Researcher: The target is a MORN repeat variant from Streptomycetaceae: MTRVNVDDPELDAELDQSVTYQGRLFTGETYEENPRTRVVVAETTYRDGLEDGPTRGWYPDGEIEFEGTVERGLPKGVWRSWHRNGRLAEEKEFGGRQGGVVALRRWSEDGELVEERTFGD

The starting binder is an antibody Fv: VH: EVQLVESGGGLVQPKGSLKLSCAASGFKFGKFVINWVRQAPGKGLEWVARIASKSKKYATYYADSVKDRFTISRDDSQSMLYLQMNNLKTEDTAMYYCVRDPKFFSLGPSPSRSHYWGQGTLVTVSA VL: DIQMTQSTSSLSASLGDRVTISCRASQDIGNLLNWYQQKPDGTVKVLIYYANLLYSGVPSRFSGSGSGTDYSLTISNLEQEDIATYFCQQINSYFRTFGGGTKLEIK

The predicted pose of the binder on its target:
Amino acid sequence: MTRVNVDDPELDAELDQSVTYQGRLFTGETYEENPRTRVVVAETTYRDGLEDGPTRGWYPDGEIEFEGTVERGLPKGVWRSWHRNGRLAEEKEFGGRQGGVVALRRWSEDGELVEERTFGD
Amino acid sequence: EVQLVESGGGLVQPKGSLKLSCAASGFKFGKFVINWVRQAPGKGLEWVARIASKSKKYATYYADSVKDRFTISRDDSQSMLYLQMNNLKTEDTAMYYCVRDPKFFSLGPSPSRSHYWGQGTLVTVSA
Amino acid sequence: DIQMTQSTSSLSASLGDRVTISCRASQDIGNLLNWYQQKPDGTVKVLIYYANLLYSGVPSRFSGSGSGTDYSLTISNLEQEDIATYFCQQINSYFRTFGGGTKLEIK
């Protein structure tokens, strides 16, 4: 599996949002580093130039910030984010043909549920 | 921390010239497409110009309203964006913003996937 | 160039309301459309990209919809902090034109 830094000069983006590596549609992973700490802050998976697969992000100190899955450029399943203190902050479930949000839950930094909604229709 | 700081605005007479600058820091400037966007007082946002990265041979694009009068350019070694404005008109009066496009439009947050806007510099064209 | 039209320039609504802001492109833009929020202090924040994908950190009460030439931004439970001007922008071409904006006020 090809893993490429987002700053690699051979990695580029086209107007239609497709990603190329060495002039060809990219299949593999990209990673991005915080410029000061060199900690990986984002990873993205591509297939044939489109986001497809897991994506993750981290705060600069290395704590997980978010994770989710993409299917051919659209969010899929449950996306989660976390507060800096490591507690769950948000769950957002995607579904339907248009990839819209069907459920959402949010928690405060203290772990209290502060919002819960369902988008049934 | 990503920062974009515009400068060079001021009062200028019609048919005059002015050169705007945008100093960038906190990211690898040469990898990004950068734009000028303006907002006349009490009006909406208007895209003015964009300049591509080195990999796209610094291709430039202009709104019809400024074509042939404005020139966008960049100096990647100094992380600077420029807008040379010639033959200025009263309708060019606006706050001018330096705007960094994300390198990749993507579903997850990251420093390379965010738009960043400068604070703006005011250009006033008045007789 | 692709022209973007927001037919409503100003809109008043009450707290808790559902608000829909429309944007029409002069040609099919294939969901290559962003929505921006400009607060009264002038700061601009991206809300939606690719017509319906929520930017990280944007409240879930915001949603985008549409296809082809017709797009909309919906705020499902209006809050005081949502007082702002909302702009659509097409990214289907190198000429990244904006709509004229819709100013949202609380009555």
């Amino acid at each position: 599996m090809t893993r490429v830094n987002v700053d690699d000069p051979e990695l580029d983006a086209e107007l239609d949002q497709s990603v190329t590596y060495q002039g060809r549609l990219f299949t593999g992973e990209t990673y991005e580093e915080n410029p000061r700490t060199r900690v990986v802050v984002a990873e993205t998976t591509y297939r044939d130039g489109l986001e497809d697969g897991p994506t993750r992000g981290w705060y600069p100190d290395g704590e997980i910030e978010f994770e989710g899955t993409v299917e051919r450029g659209l969010p899929k399943g449950v996306w989660r984010s976390w507060h800096r203190n490591g507690r769950l902050a948000e769950e957002k479930e995607f579904g339907g043909r248009q990839g819209g949000v069907v459920a959402l839950r949010r928690w405060s930094e203290d772990g209290e549920l502060v919002e819960e909604r369902t988008f049934g229709d | 921390e990503v920062q974009l700081v515009e400068s060079g605005g001021g009062l200028v007479q019609p048919k005059g010239s002015l050169k705007l600058s945008c100093a960038a820091s906190g990211f690898k400037f040469g990898k990004f497409v950068i734009n000028w966007v303006r907002q006349a007082p009490g009006k909406g946002l208007e895209w003015v110009a964009r300049i591509a990265s080195k990999s796209k041979k610094y291709a430039t694009y202009y709104a019809d309203s400024v074509k042939d009068r404005f020139t966008i350019s960049r100096d990647d070694s100094q992380s600077m964006l420029y807008l040379q404005m010639n033959n200025l008109k009263t309708e060019d009066t606006a706050m001018y913003y330096c705007v960094r496009d994300p390198k990749f439009f993507s579903l997850g947050p990251s420093p390379s996937r965010s738009h960043y806007w400068g604070q703006g510099t005011l250009v006033t064209v008045s007789a | 160039d692709i022209q973007m039209t927001q037919s409503t320039s100003s809109l008043s609504a009450s707290l808790g309301d559902r608000v829909t802001i429309s944007c029409r492109a002069s040609q099919d833009i294939g969901n290559l459309l962003n929505w921006y929020q400009q607060k009264p202090d002038g700061t601009v924040k991206v809300l939606i990209y690719y017509a319906n994908l929520l930017y990280s950190g944007v409240p879930s009460r915001f949603s985008g919809s549409g296809s082809g030439t017709d797009y909309s931004l919906t705020i499902s439970n209006l809050e005081q902090e949502d007082i702002a001007t909302y702009f659509c922008q097409q990214i289907n071409s190198y000429f990244r034109t904006f709509g004229g904006g819709t100013k949202l006020e609380i009555k």

Where do they meet?

Modeller: Mostly through heavy CDR3, which lies across the target's strands, meeting acidic Glu32 and Glu51 and hydrophobic patches around Val19 and Phe66. Heavy CDR2 faces target Asp12 and Glu14. Numbering is sequential along each chain, and residues not marked heavy or light are the target's. All structures and binding changes here are computed, not measured. The baseline is the best design so far.

Researcher: How does heavy glycine 108 to isoleucine affect the favourability of binding?

Modeller: It is predicted to go up. Glycine only grazes target Phe66 and Trp79, whereas isoleucine packs against Thr55 and Phe66, probably covering surface left bare. Heavy Arg113 also gains a salt bridge to Glu32, though heavy Lys103 loses its hydrogen bond to the Val6 backbone. This mutant becomes the baseline.

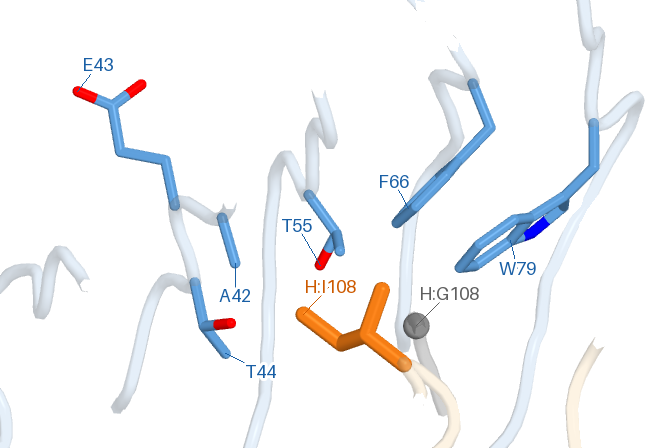
Heavy glycine 108 to isoleucine near Thr55 and Phe66, with the old side chain gray, the new one orange and target residues blue. Each close-up shows one of several predicted models, with close polar atoms joined by dashes; the discussion ignores those that don't recur across predictions.

Researcher: Do heavy leucine 107 to proline, light isoleucine 91 to aspartate and light tyrosine 94 to valine leave the target bound more firmly?

Modeller: Yes, more firmly in the prediction, so all three carry forward. Heavy Pro107 trades leucine's Trp79 contact for Val70, Gly73 and Leu74, keeping Pro75, and heavy Ile108 now reaches Thr44 and Val70. Light Val94 still meets Leu15, while light Asp91 has no lasting contact. Proline may stiffen the loop usefully, but its share is not isolated.

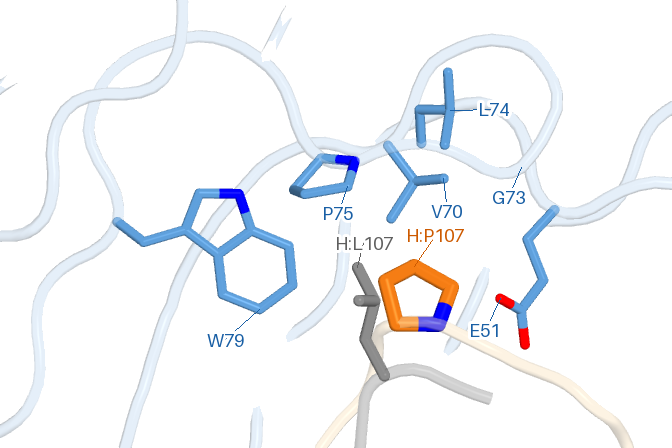
Heavy leucine 107 to proline beside target Val70, Gly73, Leu74 and Pro75.

Researcher: How would a mutant fare with heavy proline 107 to leucine, isoleucine 108 to glycine and proline 111 to aspartate, plus light leucine 32 to arginine?

Modeller: Likely far worse than the baseline. The pose shifts, heavy Gly108 gives up isoleucine's packing, and heavy Arg113 loses Thr30, Glu32 and Tyr46. New hydrogen bonds, from heavy Leu107's backbone to Glu51 and light Arg32 to Gln17, apparently cannot compensate.

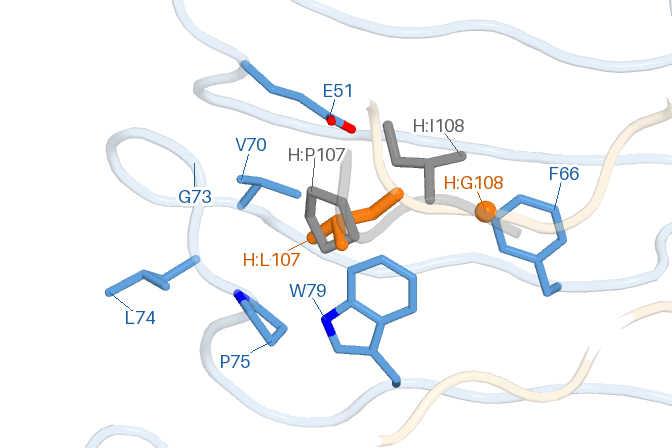
Heavy proline 107 to leucine and isoleucine 108 to glycine near target Glu51, Phe66 and Pro75.

Researcher: Following heavy lysine 56 to arginine, how does binding compare?

Modeller: It is predicted to be worse. Lysine forms salt bridges with both Asp12 and Glu14. Arginine instead hydrogen bonds to the Ala13 backbone and rests against Glu14 and Leu15. The charge is unchanged, so lysine's smaller tip probably fits this acidic pair better.

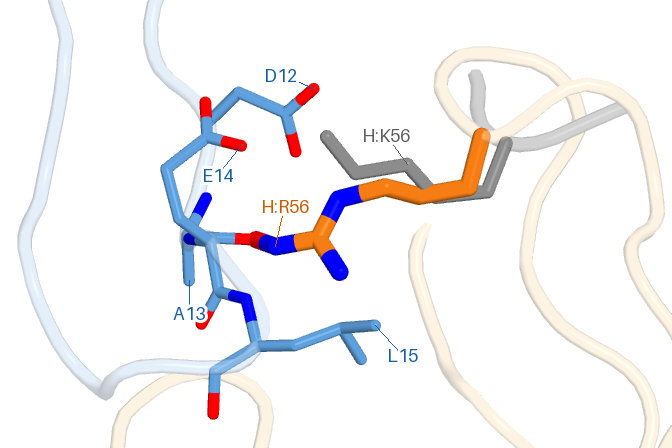
Heavy lysine 56 to arginine beside target Asp12, Ala13 and Glu14.

Researcher: Would one anticipate weaker binding from heavy serine 106 to glycine and proline 111 to isoleucine, with light asparagine 52 to serine?

Modeller: Yes, weaker binding is anticipated. Heavy Gly106 lacks the hydroxyl that bonds to Glu51, a plausible cost. Heavy Ile111 swaps packing on Glu32 for a backbone hydrogen bond, and light Ser52 preserves the bond to Gln98's backbone. Heavy Pro107 also slips off Pro75.

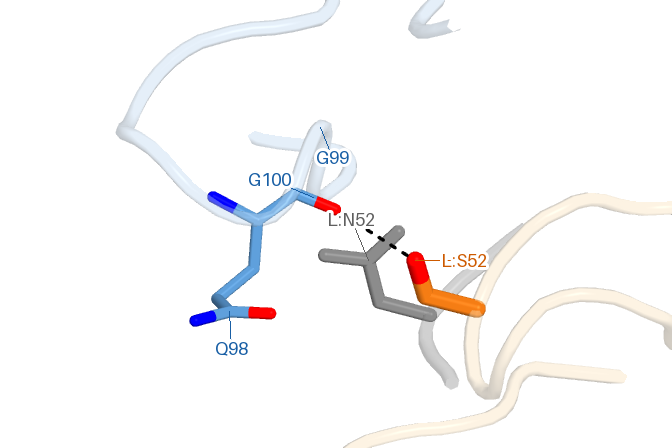
Light asparagine 52 to serine beside target Gln98, Gly99 and Gly100.

Researcher: What happens to favourability with heavy phenylalanine 105 to proline and arginine 113 to threonine, plus light tyrosine 50 to phenylalanine?

Modeller: It drops sharply in the prediction. Heavy Arg113 bridges Glu32 and Glu51 and hydrogen bonds to Thr30 and Tyr46, while short, neutral threonine keeps none of these. That is the likeliest cause, since heavy Pro105 still contacts Gln17 and light Phe50 gains Leu74.

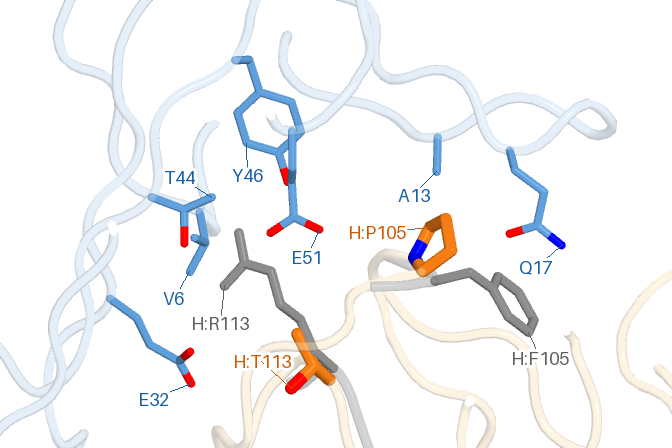
Heavy arginine 113 to threonine and phenylalanine 105 to proline near target Gln17, Glu32 and Glu51.

Researcher: Does light leucine 32 to asparagine hold the target more firmly?

Modeller: No, about as firmly, by prediction, and the baseline stays. Leucine lies against Gln17 and asparagine only brushes it, which suggests that this contact contributes little.

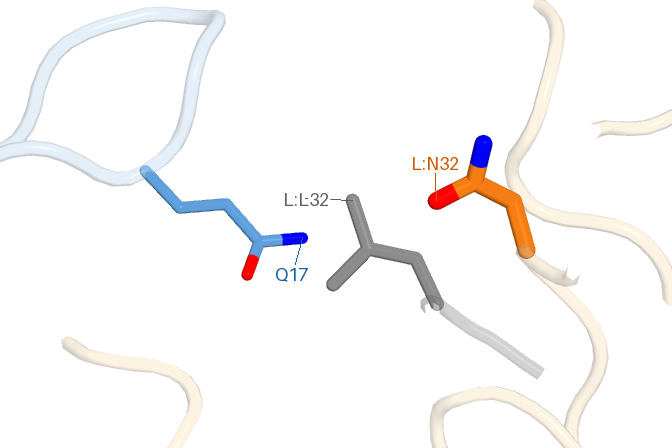
Light leucine 32 to asparagine beside target Gln17.

Researcher: Were the binder to carry heavy proline 107 to lysine and serine 112 to asparagine, with light leucine 54 to tyrosine, how would it fare?

Modeller: Likely far worse. No reliable pose emerges, so new contacts cannot explain it. In the baseline, heavy Pro107 occupies a largely nonpolar patch that may disfavour a charge, and heavy Ser112 grips Glu32 through both backbone and hydroxyl. Light Leu54 hardly reaches Val101.

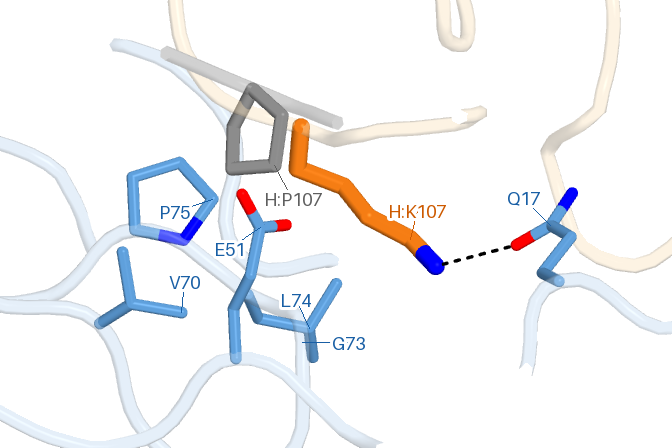
Heavy proline 107 to lysine with target Val70, Leu74 and Pro75.

Researcher: How does binding compare after heavy lysine 56 to arginine, serine 106 to tyrosine and proline 111 to isoleucine, plus light aspartate 91 to asparagine?

Modeller: It is predicted to be much worse, with the binder's placement uncertain. The arginine is already unfavourable alone, and tyrosine may be too bulky where heavy Ser106 meets Glu51, but there are no dependable contacts to confirm either cause.

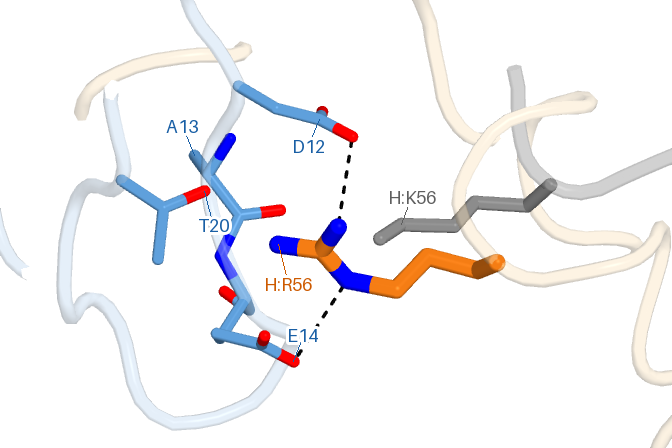
Heavy lysine 56 to arginine with target Asp12 and Glu14.

Researcher: Would one expect weaker binding from heavy isoleucine 108 to glycine and proline 111 to aspartate, with light leucine 32 to arginine and valine 94 to tyrosine?

Modeller: Yes, much weaker binding is expected. Heavy Gly108 again forfeits packing, and heavy Asp111 puts a negative charge beside Glu32, where repulsion is likely. Light Arg32 bonds to the Leu15 and Asp16 backbone and light Tyr94 keeps Leu15, but heavy Phe104 loses Leu11 and Ala13.

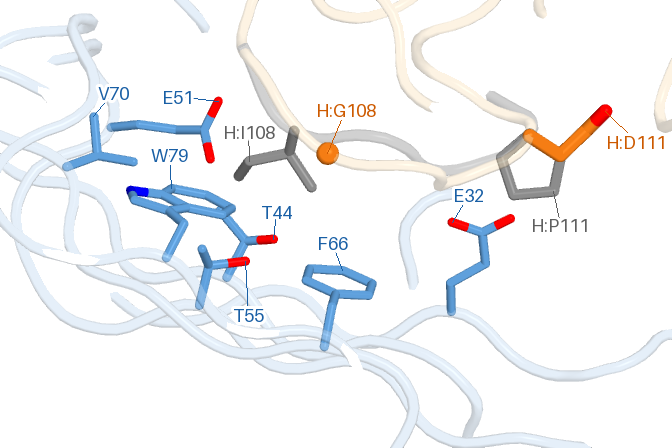
Heavy isoleucine 108 to glycine and proline 111 to aspartate near target Glu32, Thr55 and Phe66.

Researcher: How is favourability affected by heavy serine 55 to valine, phenylalanine 105 to tyrosine, proline 109 to leucine and serine 110 to asparagine?

Modeller: The computed favourability falls a long way. Heavy Val55 touches Asp12 but cannot replace serine's hydrogen bond, heavy Asn110 loses the bond to Glu32, and heavy Leu109 leaves Phe66. Heavy Tyr105 keeps Gln17. Several small losses probably add up.

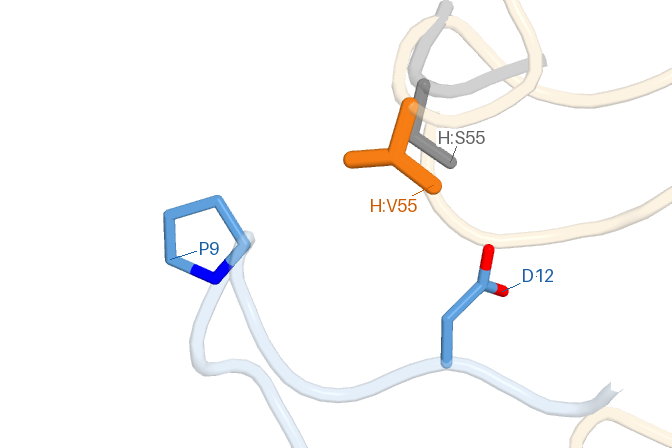
Heavy serine 55 to valine beside target Pro9 and Asp12.

Researcher: Is the target bound more firmly with heavy lysine 56 to proline, phenylalanine 105 to leucine, isoleucine 108 to leucine and arginine 113 to lysine?

Modeller: No, far less firmly, as modelled, and the pose moves. Heavy Pro56 and Lys113 make no persistent contacts, so both sets of salt bridges disappear. Heavy Leu105 keeps Gln17, and heavy Leu108 meets Phe66 and Trp79. Lysine may lack the reach and multiple hydrogen bond donors of heavy Arg113, though the other edits cloud that reading.

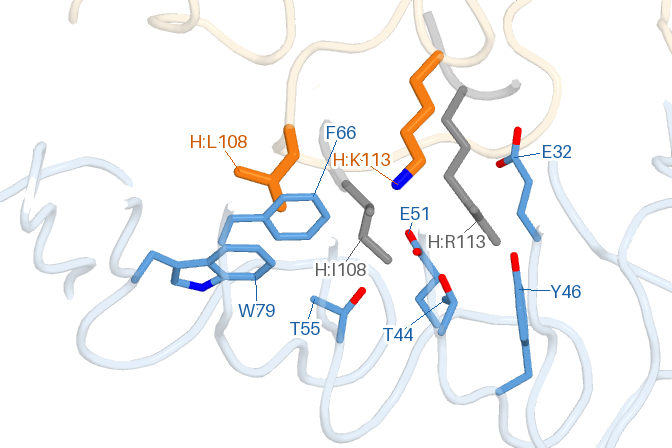
Heavy isoleucine 108 to leucine and arginine 113 to lysine near target Glu32, Glu51 and Phe66.

Researcher: How would heavy lysine 31 to phenylalanine, serine 55 to proline, phenylalanine 104 to leucine and isoleucine 108 to phenylalanine fare?

Modeller: Likely far worse. Heavy Phe31 gains packing on Asp7 and Pro9, but heavy Pro55 drops the Asp12 bond, and heavy Leu104 keeps Val6 and Val19 while losing Leu11 and Ala13. Heavy Phe108 reaches Ala42, yet heavy Pro109 leaves Phe66 and heavy Arg113 leaves Glu51, so the ring may crowd the loop.

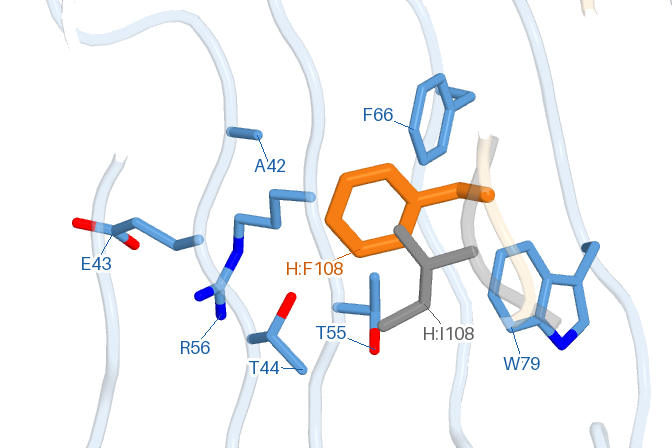
Heavy isoleucine 108 to phenylalanine near target Ala42, Thr44, Thr55 and Phe66.

Researcher: Following heavy lysine 56 to phenylalanine, phenylalanine 104 to methionine and serine 106 to arginine, how does the binder compare?

Modeller: It is predicted to bind far worse, without a trustworthy pose. The edits replace the salt-bridging lysine, the ring covering the Val19 patch and the hydroxyl facing Glu51. Which matters most is unresolved.

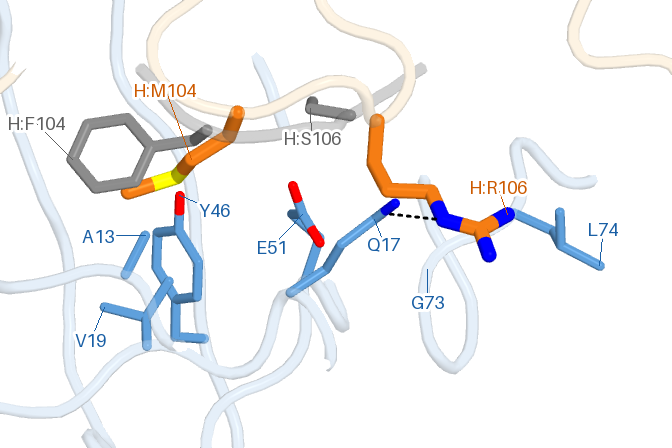
Heavy phenylalanine 104 to methionine and serine 106 to arginine with target Ala13, Val19 and Glu51.

Researcher: Would one anticipate weaker binding from heavy phenylalanine 32 to tyrosine, lysine 103 to leucine and isoleucine 108 to valine, plus light asparagine 92 to tyrosine?

Modeller: No, one would anticipate better binding, and this becomes the baseline. Heavy Val108 touches less than isoleucine but retains Thr55 and Phe66. Heavy Leu103 gives up the Val6 backbone bond, which heavy Lys31 takes over while packing on Asp7. Neither tyrosine, nor the residue it replaces, steadily touches the target. The contacts do not clearly explain the gain.

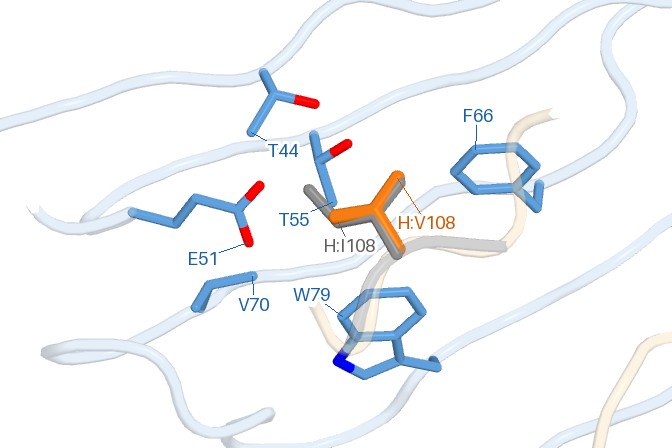
Heavy isoleucine 108 to valine beside target Thr55 and Phe66.

Researcher: How does favourability respond to heavy proline 109 to asparagine, serine 112 to glycine and arginine 113 to asparagine, with light valine 94 to alanine?

Modeller: It is predicted to fall steeply. Heavy Asn113 loses arginine's whole network, heavy Gly112 holds Glu32 by backbone alone, and heavy Asn109 merely grazes Phe66. Light position 94 only skims Leu15 either way, so the heavy edits probably dominate.

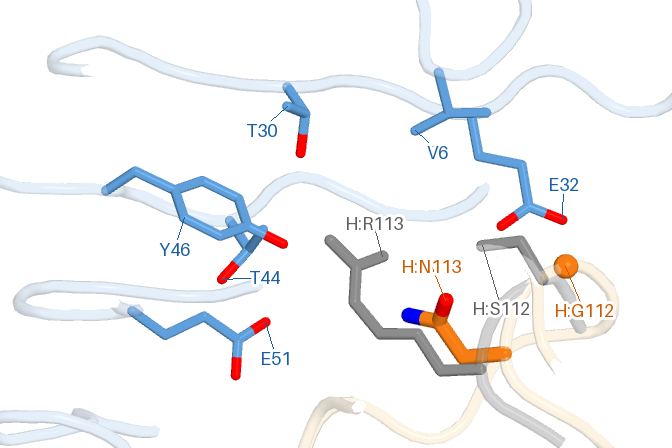
Heavy arginine 113 to asparagine and serine 112 to glycine near target Glu32, Tyr46 and Glu51.

Researcher: Does heavy valine 108 to glycine leave the target bound more firmly?

Modeller: No, less firmly in the prediction. Packing on Thr55 and Phe66 fades, and heavy Arg113 exchanges Thr30, Glu32 and Tyr46 for Thr44. This mirrors the glycine to isoleucine edit, suggesting that a branched side chain here also helps position the arginine.

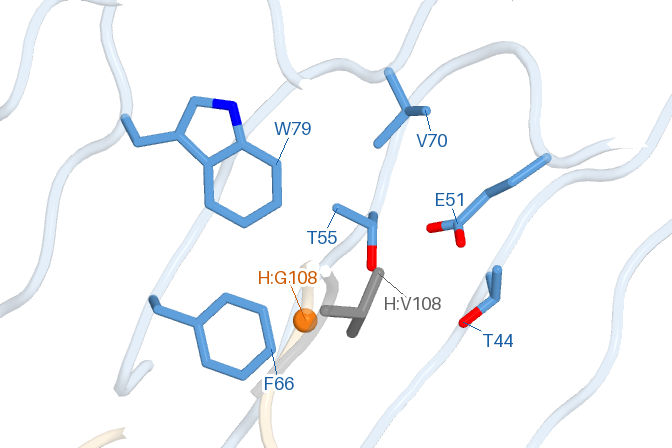
Heavy valine 108 to glycine near target Thr55 and Phe66.

Researcher: Which design is best overall?

Modeller: The current baseline, with heavy Tyr32, Leu103, Pro107 and Val108 and light Asp91, Tyr92 and Val94. It is predicted to bind far better than the start, with a confidently modelled interface: VH: EVQLVESGGGLVQPKGSLKLSCAASGFKFGKYVINWVRQAPGKGLEWVARIASKSKKYATYYADSVKDRFTISRDDSQSMLYLQMNNLKTEDTAMYYCVRDPLFFSPVPSPSRSHYWGQGTLVTVSA VL: DIQMTQSTSSLSASLGDRVTISCRASQDIGNLLNWYQQKPDGTVKVLIYYANLLYSGVPSRFSGSGSGTDYSLTISNLEQEDIATYFCQQDYSVFRTFGGGTKLEIK

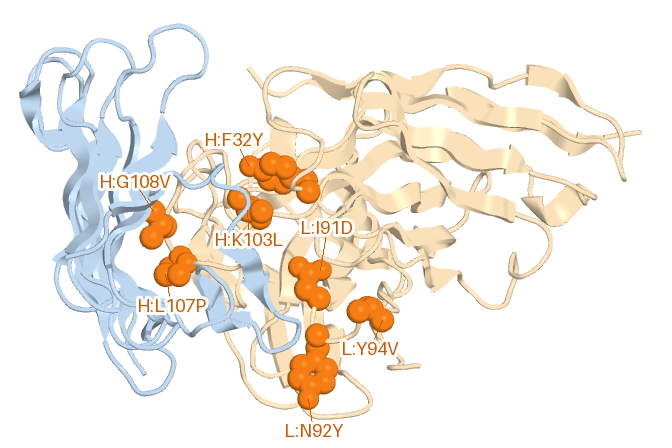
The final complex, target pale blue and binder pale orange, with side chains that differ from the start as orange spheres.

Researcher: What does this target want from a binder?

Modeller: The predictions favor compact hydrophobic packing flanked by partners for its acidic residues. Single edits support isoleucine or valine over glycine at heavy 108, against Thr55 and Phe66, and lysine over arginine at heavy 56, against Asp12 and Glu14. Light 32 tolerates asparagine.

Combined edits suggest, less certainly, keeping heavy Arg113 between Glu32 and Glu51, heavy Phe104 on the Val19 patch, and prolines at heavy 107 and 109. Small hydroxyls at heavy 55, 106, 110 and 112 suit the target's carboxylates. The predictions disfavor an acid beside Glu32, bulky replacements within heavy CDR3, and edits that dismantle the salt bridges.